Q: The site on this bacterial four-helix bundle protein mixes arginines, lysine and acidic residues with a few hydrophobic side chains. How can a nanobody satisfy such a surface when burying an unpaired charge is costly? These are the sequences.

Target: MKGDDIAERLLDFSARIVKLANALPKSTVGMHVCGQIVRSGTSAGANYEEARGAESKSDFVHKLAISLKELRETRYWLKVISRTELIAPARMRRITQEADELCRIVSKSISTVRQRKPNAEKRR

Starting nanobody: QVQLVESGGGLVQVGGSLRLSCVVSGSVSRLNTMGWYRQAPGKRREMVADISYYGSTEYAGSVKGRFTISRDNAKKTSYLQMNNVKPEDTGVYYCRLGEFGEYWGQGTQVTVSS

Here is the predicted structure of the unmutated complex.
Amino acid sequence: MKGDDIAERLLDFSARIVKLANALPKSTVGMHVCGQIVRSGTSAGANYEEARGAESKSDFVHKLAISLKELRETRYWLKVISRTELIAPARMRRITQEADELCRIVSKSISTVRQRKPNAEKRR
Amino acid sequence: QVQLVESGGGLVQVGGSLRLSCVVSGSVSRLNTMGWYRQAPGKRREMVADISYYGSTEYAGSVKGRFTISRDNAKKTSYLQMNNVKPEDTGVYYCRLGEFGEYWGQGTQVTVSS
């Protein structure tokens, strides 16, 4: 999968997160979760786009790591929504699976770049 | 406005085949899943199959290996190929569009007779 394909997939994920957020209850709890998941879920793709413009392999890996952290936070909020049934768990299955897959994809991208450059030379 | 129109329902003999179609009028994005649900008399509506824009499919255990869902994104259409039908497949079949903002068709009756 090329970087353009991953970027497009993350954009689609961001749009799905927005649609999910609109389906949350208009309660205090629902609105809180809405704010959190919209921020993290849309930031993952934005940081991936920033990584695509990186000026070095080290910069690229750093920006991908930020994207991955946002995806992991998004996955956490998806699990909260499911466990609290703010949206019926059956409706949460596919987007949660996509979050997991995107985490694996971005993590693999980081590993691939590090394979070309030893990561033991400097502190993290 | 988005509207879903099912077709292809009807009477089919046990062991036979039937193909359901669902055409969407209006906009369909790559974010929309398409699916088929059914409701037998006296039972709740249950998922039969669904398919993501990217082709990822899921099936109820009772139909796996016998039914196939597909979609033609250019035609805004999903298909449910029902093979080796059984009496328990009798019910009203509903087309579904959307992961979180659900749209439903009016339903099409499938009746399996011996």

A: It starts with salt bridges from binder R30 to target E8 and D12, D50 to target R94, E58 to target R93 and E99 to target R16. Binder F100 rests against target K19, L20 and I95. All structures and binding effects here are computed, not measured. Numbering is sequential along each chain rather than by an antibody scheme.

Q: Mutations are always on the binder, and the parent is the best design so far. What do Y54H and E99L do?

A: The variant comes out far behind in the prediction and is dropped. In the parent, Y54 hydrogen-bonds to target D12 and E99 pairs with target R16. Leucine cannot replace that charge, but the variant has no reliable placement, and either mutation could be responsible.

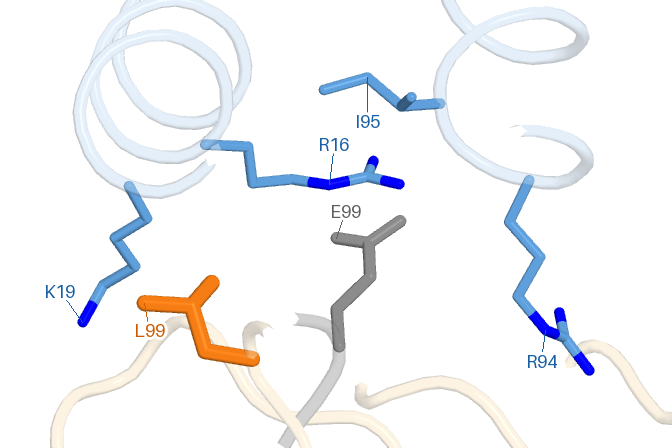
E99L, overlaid on the parent's pose near target R16, K19, R94 and I95, with the old side chain gray, the new one orange and target residues blue. Throughout, dashed lines are the polar contacts of just the one model drawn; the text counts only contacts that most of the models share.

Q: What about S52D with G101R?

A: They are expected to enhance affinity greatly, and both carry forward. In CDR2, S52 only grazes target R94, whereas D52 packs against it and forms a salt bridge. R101 in CDR3 remains peripheral, while binder D50 gains a bridge to target R93 and binder E102 meets target R91. Charge pairing is a plausible cause, though neither mutation is isolated.

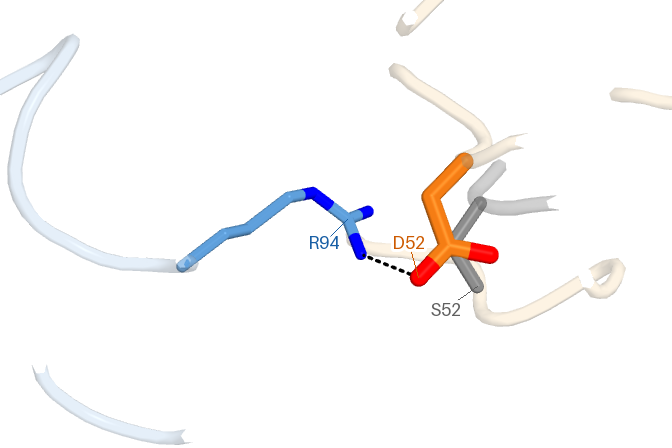
S52D beside target R94.

Q: And N32D with T57P?

A: This pair is superior by the score and gives the new parent. N32 in CDR1 has no stable partner, but D32 bridges to target K19, which may explain the gain. Position 57 stays marginal, although proline could stiffen its loop. Binder D50 loses its bridge to target R93.

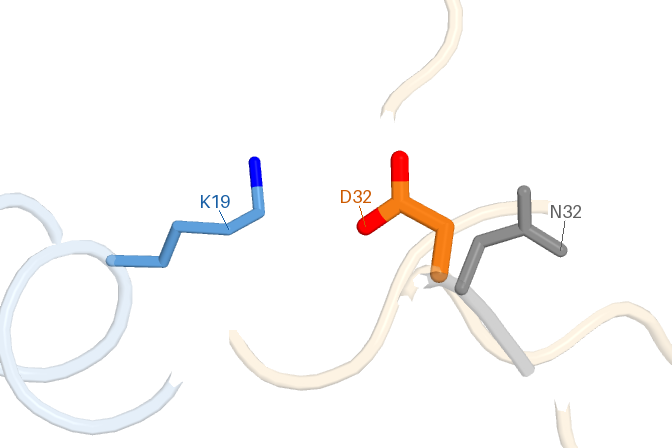
N32D beside target K19.

Q: How does F100I fare?

A: It comes out behind in the prediction, so F100 stays. The parent's ring in CDR3 spans target K19, L20, M92 and I95, while isoleucine packs only against L20. The smaller, branched side chain seems to underfill this patch. Binder D32 also loses its salt bridge.

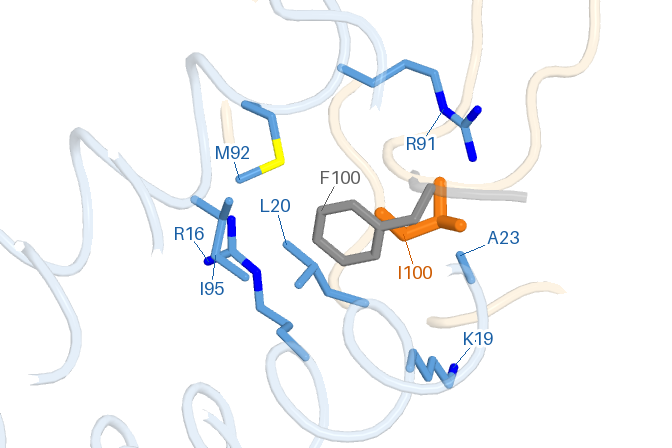
F100I among target K19, L20, M92 and I95.

Q: What happens in the round with Y54R?

A: It is expected to enhance affinity and joins the parent. Tyrosine's hydrogen bond to target D12 gives way to packing against target R9, despite the like charges. Neighbouring binder Y53 now lies against target D12 and R16, so the benefit may be indirect.

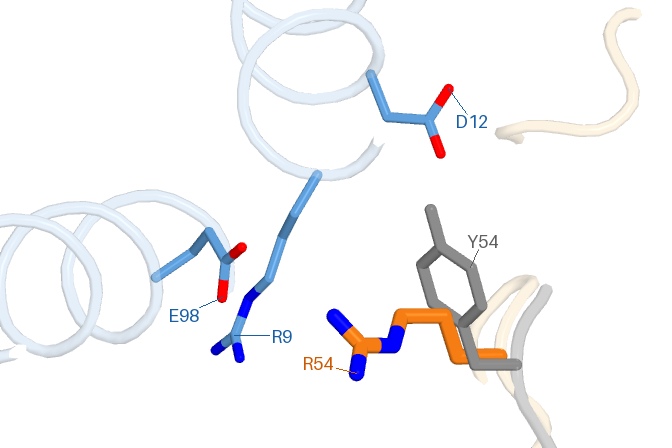
Y54R near target R9, D12 and E98.

Q: What about E99D with F100D?

A: The result is far inferior by the score and is discarded. D99 retains the bridge to target R16, and D100 adds one to target K19, but packing on target L20, M92 and I95 disappears. A new ion pair probably cannot repay the lost hydrophobic burial.

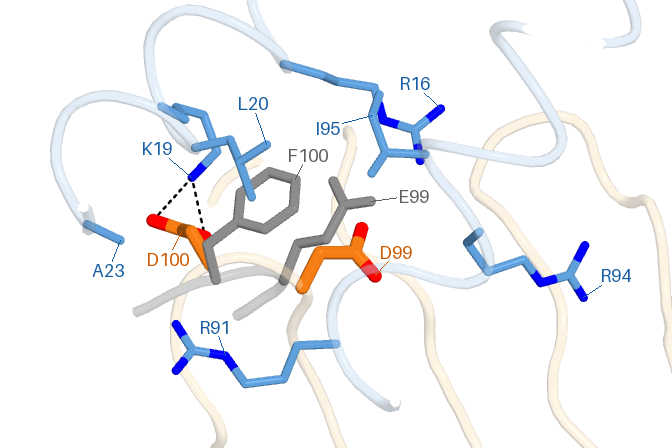
E99D and F100D near target R16, K19, L20 and I95.

Q: And Y53F with E58D?

A: The prediction is about level, so the parent stands. F53 packs against target D12 and R16 as tyrosine does, suggesting the hydroxyl is dispensable. The shorter D58 still pairs with target R93 but no longer rests on target R94.

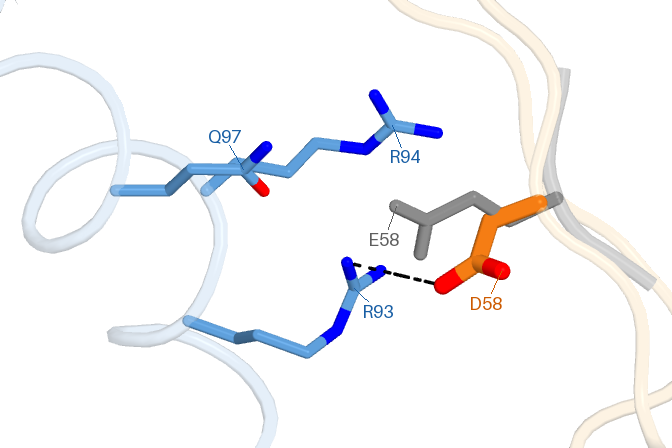
E58D near target R93, R94 and Q97.

Q: How do Y53E and S56G fare?

A: Expected affinity hardly moves, and neither is kept. E53 gives up the ring's packing, while G56 preserves the hydrogen bond to target R94, which uses the backbone. Binder R54 gains contact with target E98, perhaps compensating.

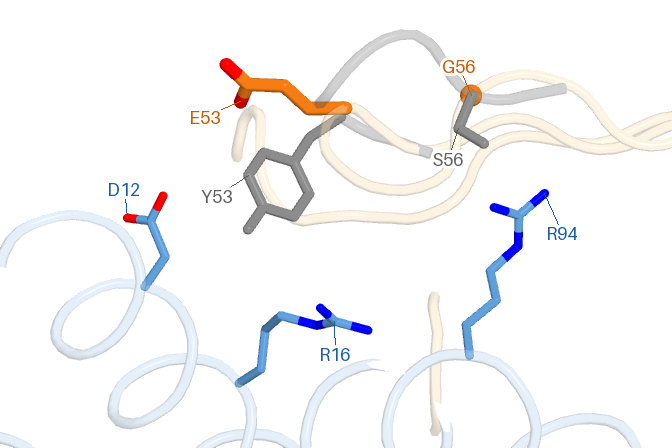
Y53E and S56G near target D12, R16 and R94.

Q: What does the round with F100Y and R101D show?

A: The pair comes out far behind in the prediction and is rejected. Y100 hydrogen-bonds to the backbone of target R91 and packs against target I87, but leaves target M92 and I95. Position 101 remains at the rim with its charge reversed. Either the added hydroxyl or that reversal could be costly.

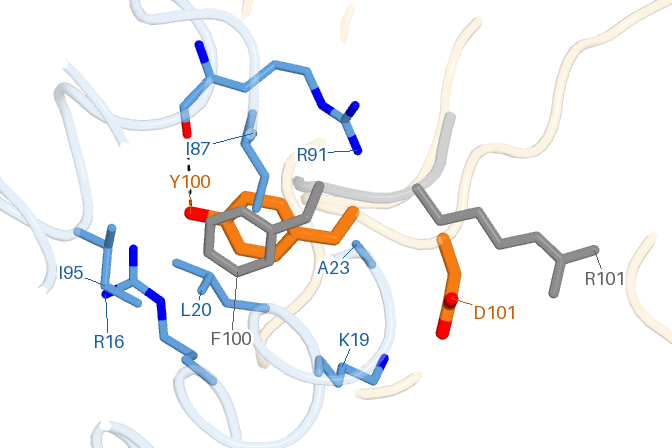
F100Y and R101D near target K19, L20, I87, R91 and I95.

Q: And S56Y with F100V?

A: Together they are expected to reduce affinity, leaving the parent in place. Y56 keeps the backbone hydrogen bond to target R94. Valine touches target L20 and A23 but misses M92 and I95, which makes it the likelier cause.

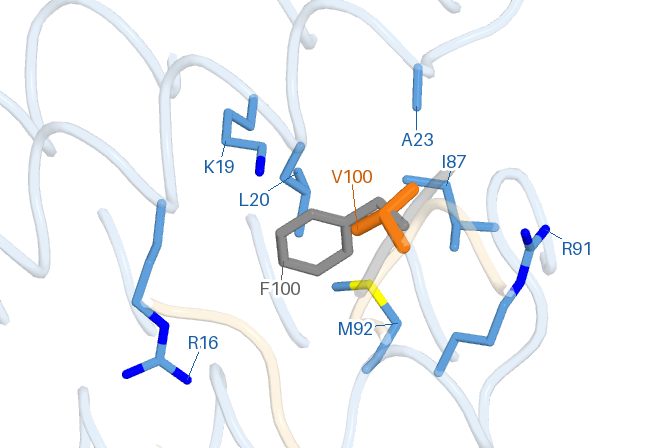
F100V near target L20, A23 and M92.

Q: What about F100L alone?

A: Leucine is inferior by the score and is not adopted. It packs against target R16, K19 and L20, losing M92 and I95, and binder D32 again parts from target K19. Hydrophobicity without the ring's reach appears insufficient.

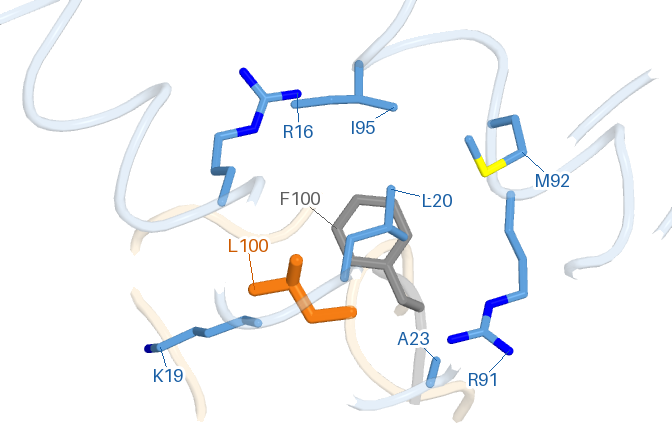
F100L among target R16, K19, L20, M92 and I95.

Q: How do D52K and E99A fare?

A: A large reduction in affinity is expected, so both are dropped. They remove the acids that pair with target R94 and R16, and lysine could repel R94. The model finds no dependable pose, so new contacts cannot be read.

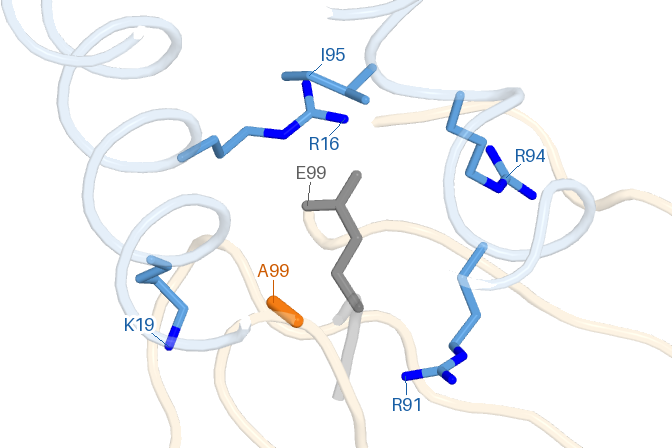
E99A, overlaid on the parent's pose near target R16, K19 and R94.

Q: And D32Y with R54Y?

A: This variant falls far behind in the prediction and is set aside. Y32 finds no stable partner, forfeiting the bridge to target K19. Y54 recovers its hydrogen bond to target D12, but binder Y53 loses its packing. Both undo features of earlier gains, so both may contribute.

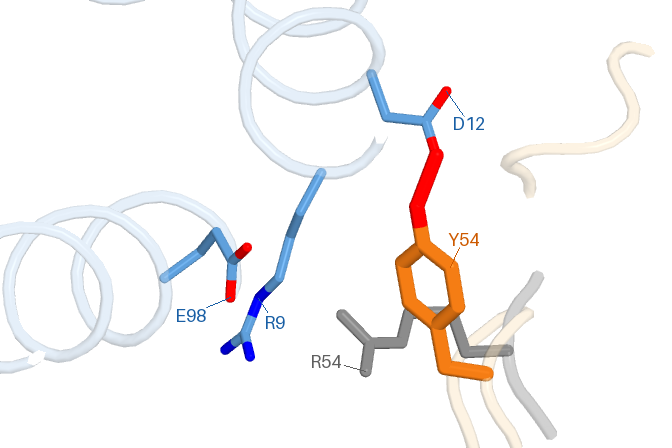
R54Y near target R9, D12 and E98.

Q: What happens with I51L and F100L together?

A: They are far inferior by the score, and the parent remains. L100 now packs only against target K19, and binder D32 loses its bridge. Position 51 just brushes target R94 either way, so any extra cost from I51L may come through loop shape.

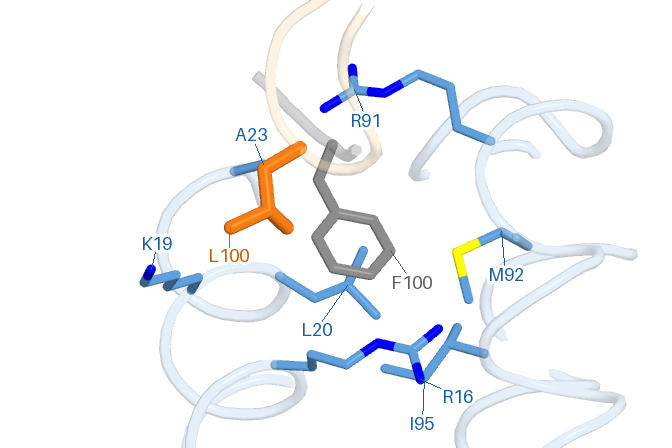
F100L, in the I51L variant, near target K19, L20, M92 and I95.

Q: What about L31V?

A: It is roughly even with the parent in the prediction and is not kept. Valine covers target D12, A15 and R16 just as leucine does, so this CDR1 position seems to tolerate a smaller aliphatic group.

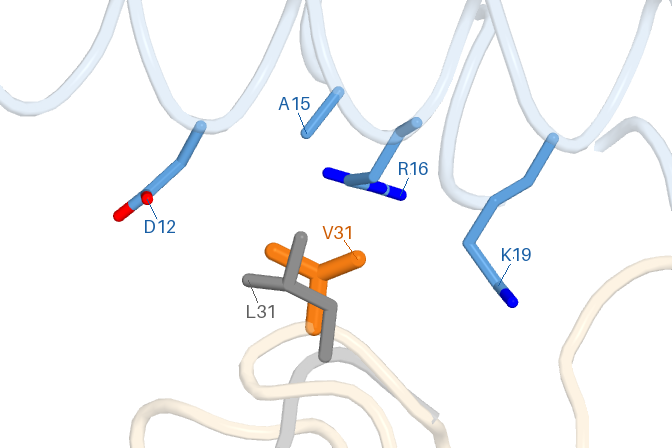
L31V against target D12, A15 and R16.

Q: And E102D?

A: No real change in affinity is expected, so E102 stays. Packing against target R91 becomes a salt bridge, while binder F100 loses its backbone hydrogen bond to that arginine. The effects may cancel.

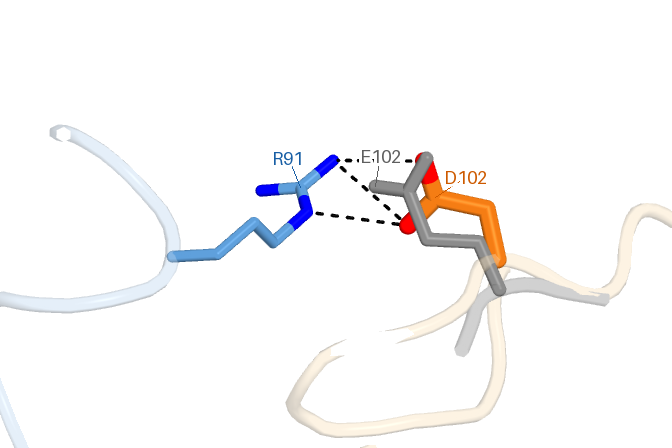
E102D beside target R91.

Q: How does R101K fare?

A: It is about equal by the score, and arginine is retained. Both side chains are positive and merely skim the target, arginine at A23 and lysine at R91.

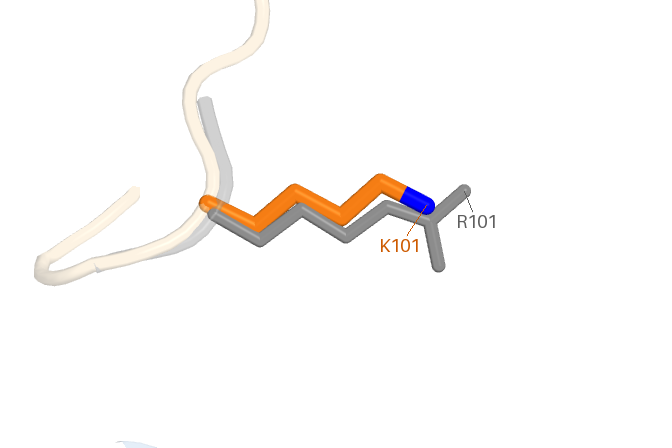
R101K, with no target residue near enough to draw.

Q: What about the round with D50E and Y53I?

A: They are expected to reduce affinity sharply and are discarded. The longer E50 pairs with target R91 instead of R94, and I53 makes no lasting contact. Binder E58 loses its packing on target R94, and F100 its backbone hydrogen bond. Since the Y53E variant loses the ring without a clear penalty, D50E is the stronger suspect, though unproven.

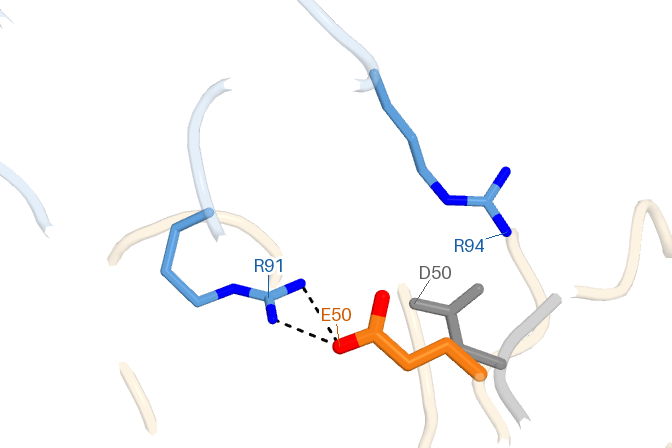
D50E near target R91 and R94.

Q: Which design is best overall?

A: The one carrying N32D, S52D, Y54R, T57P and G101R. It comes out far ahead of the start in the prediction, with a confidently modelled interface.

Final nanobody: QVQLVESGGGLVQVGGSLRLSCVVSGSVSRLDTMGWYRQAPGKRREMVADIDYRGSPEYAGSVKGRFTISRDNAKKTSYLQMNNVKPEDTGVYYCRLGEFREYWGQGTQVTVSS

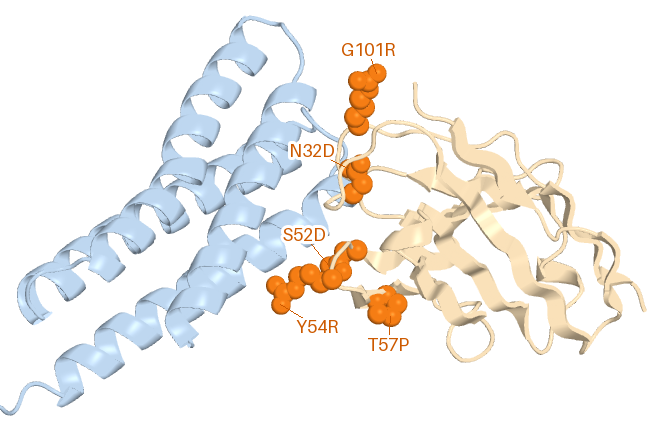
The final complex, with the target pale blue, the binder pale orange and side chains that differ from the start as orange spheres.

Q: What does this target want from a binder?

A: The predictions favor phenylalanine at binder position 100, reaching target L20, M92 and I95, surrounded by well-placed acids. Those are D50 and D52 for target R94, D32 for target K19, and an acid at 99 for target R16, although their evidence comes from paired mutations. They also favor arginine over tyrosine at 54, so charge matching is not the whole story. Binder positions 31, 53, 56, 58 and 102 appear more forgiving, and 101 accepts arginine or lysine. The changes to avoid, by these predictions, are shrinking F100 or making it polar, removing the acids at 32, 52 or 99, and probably lengthening D50.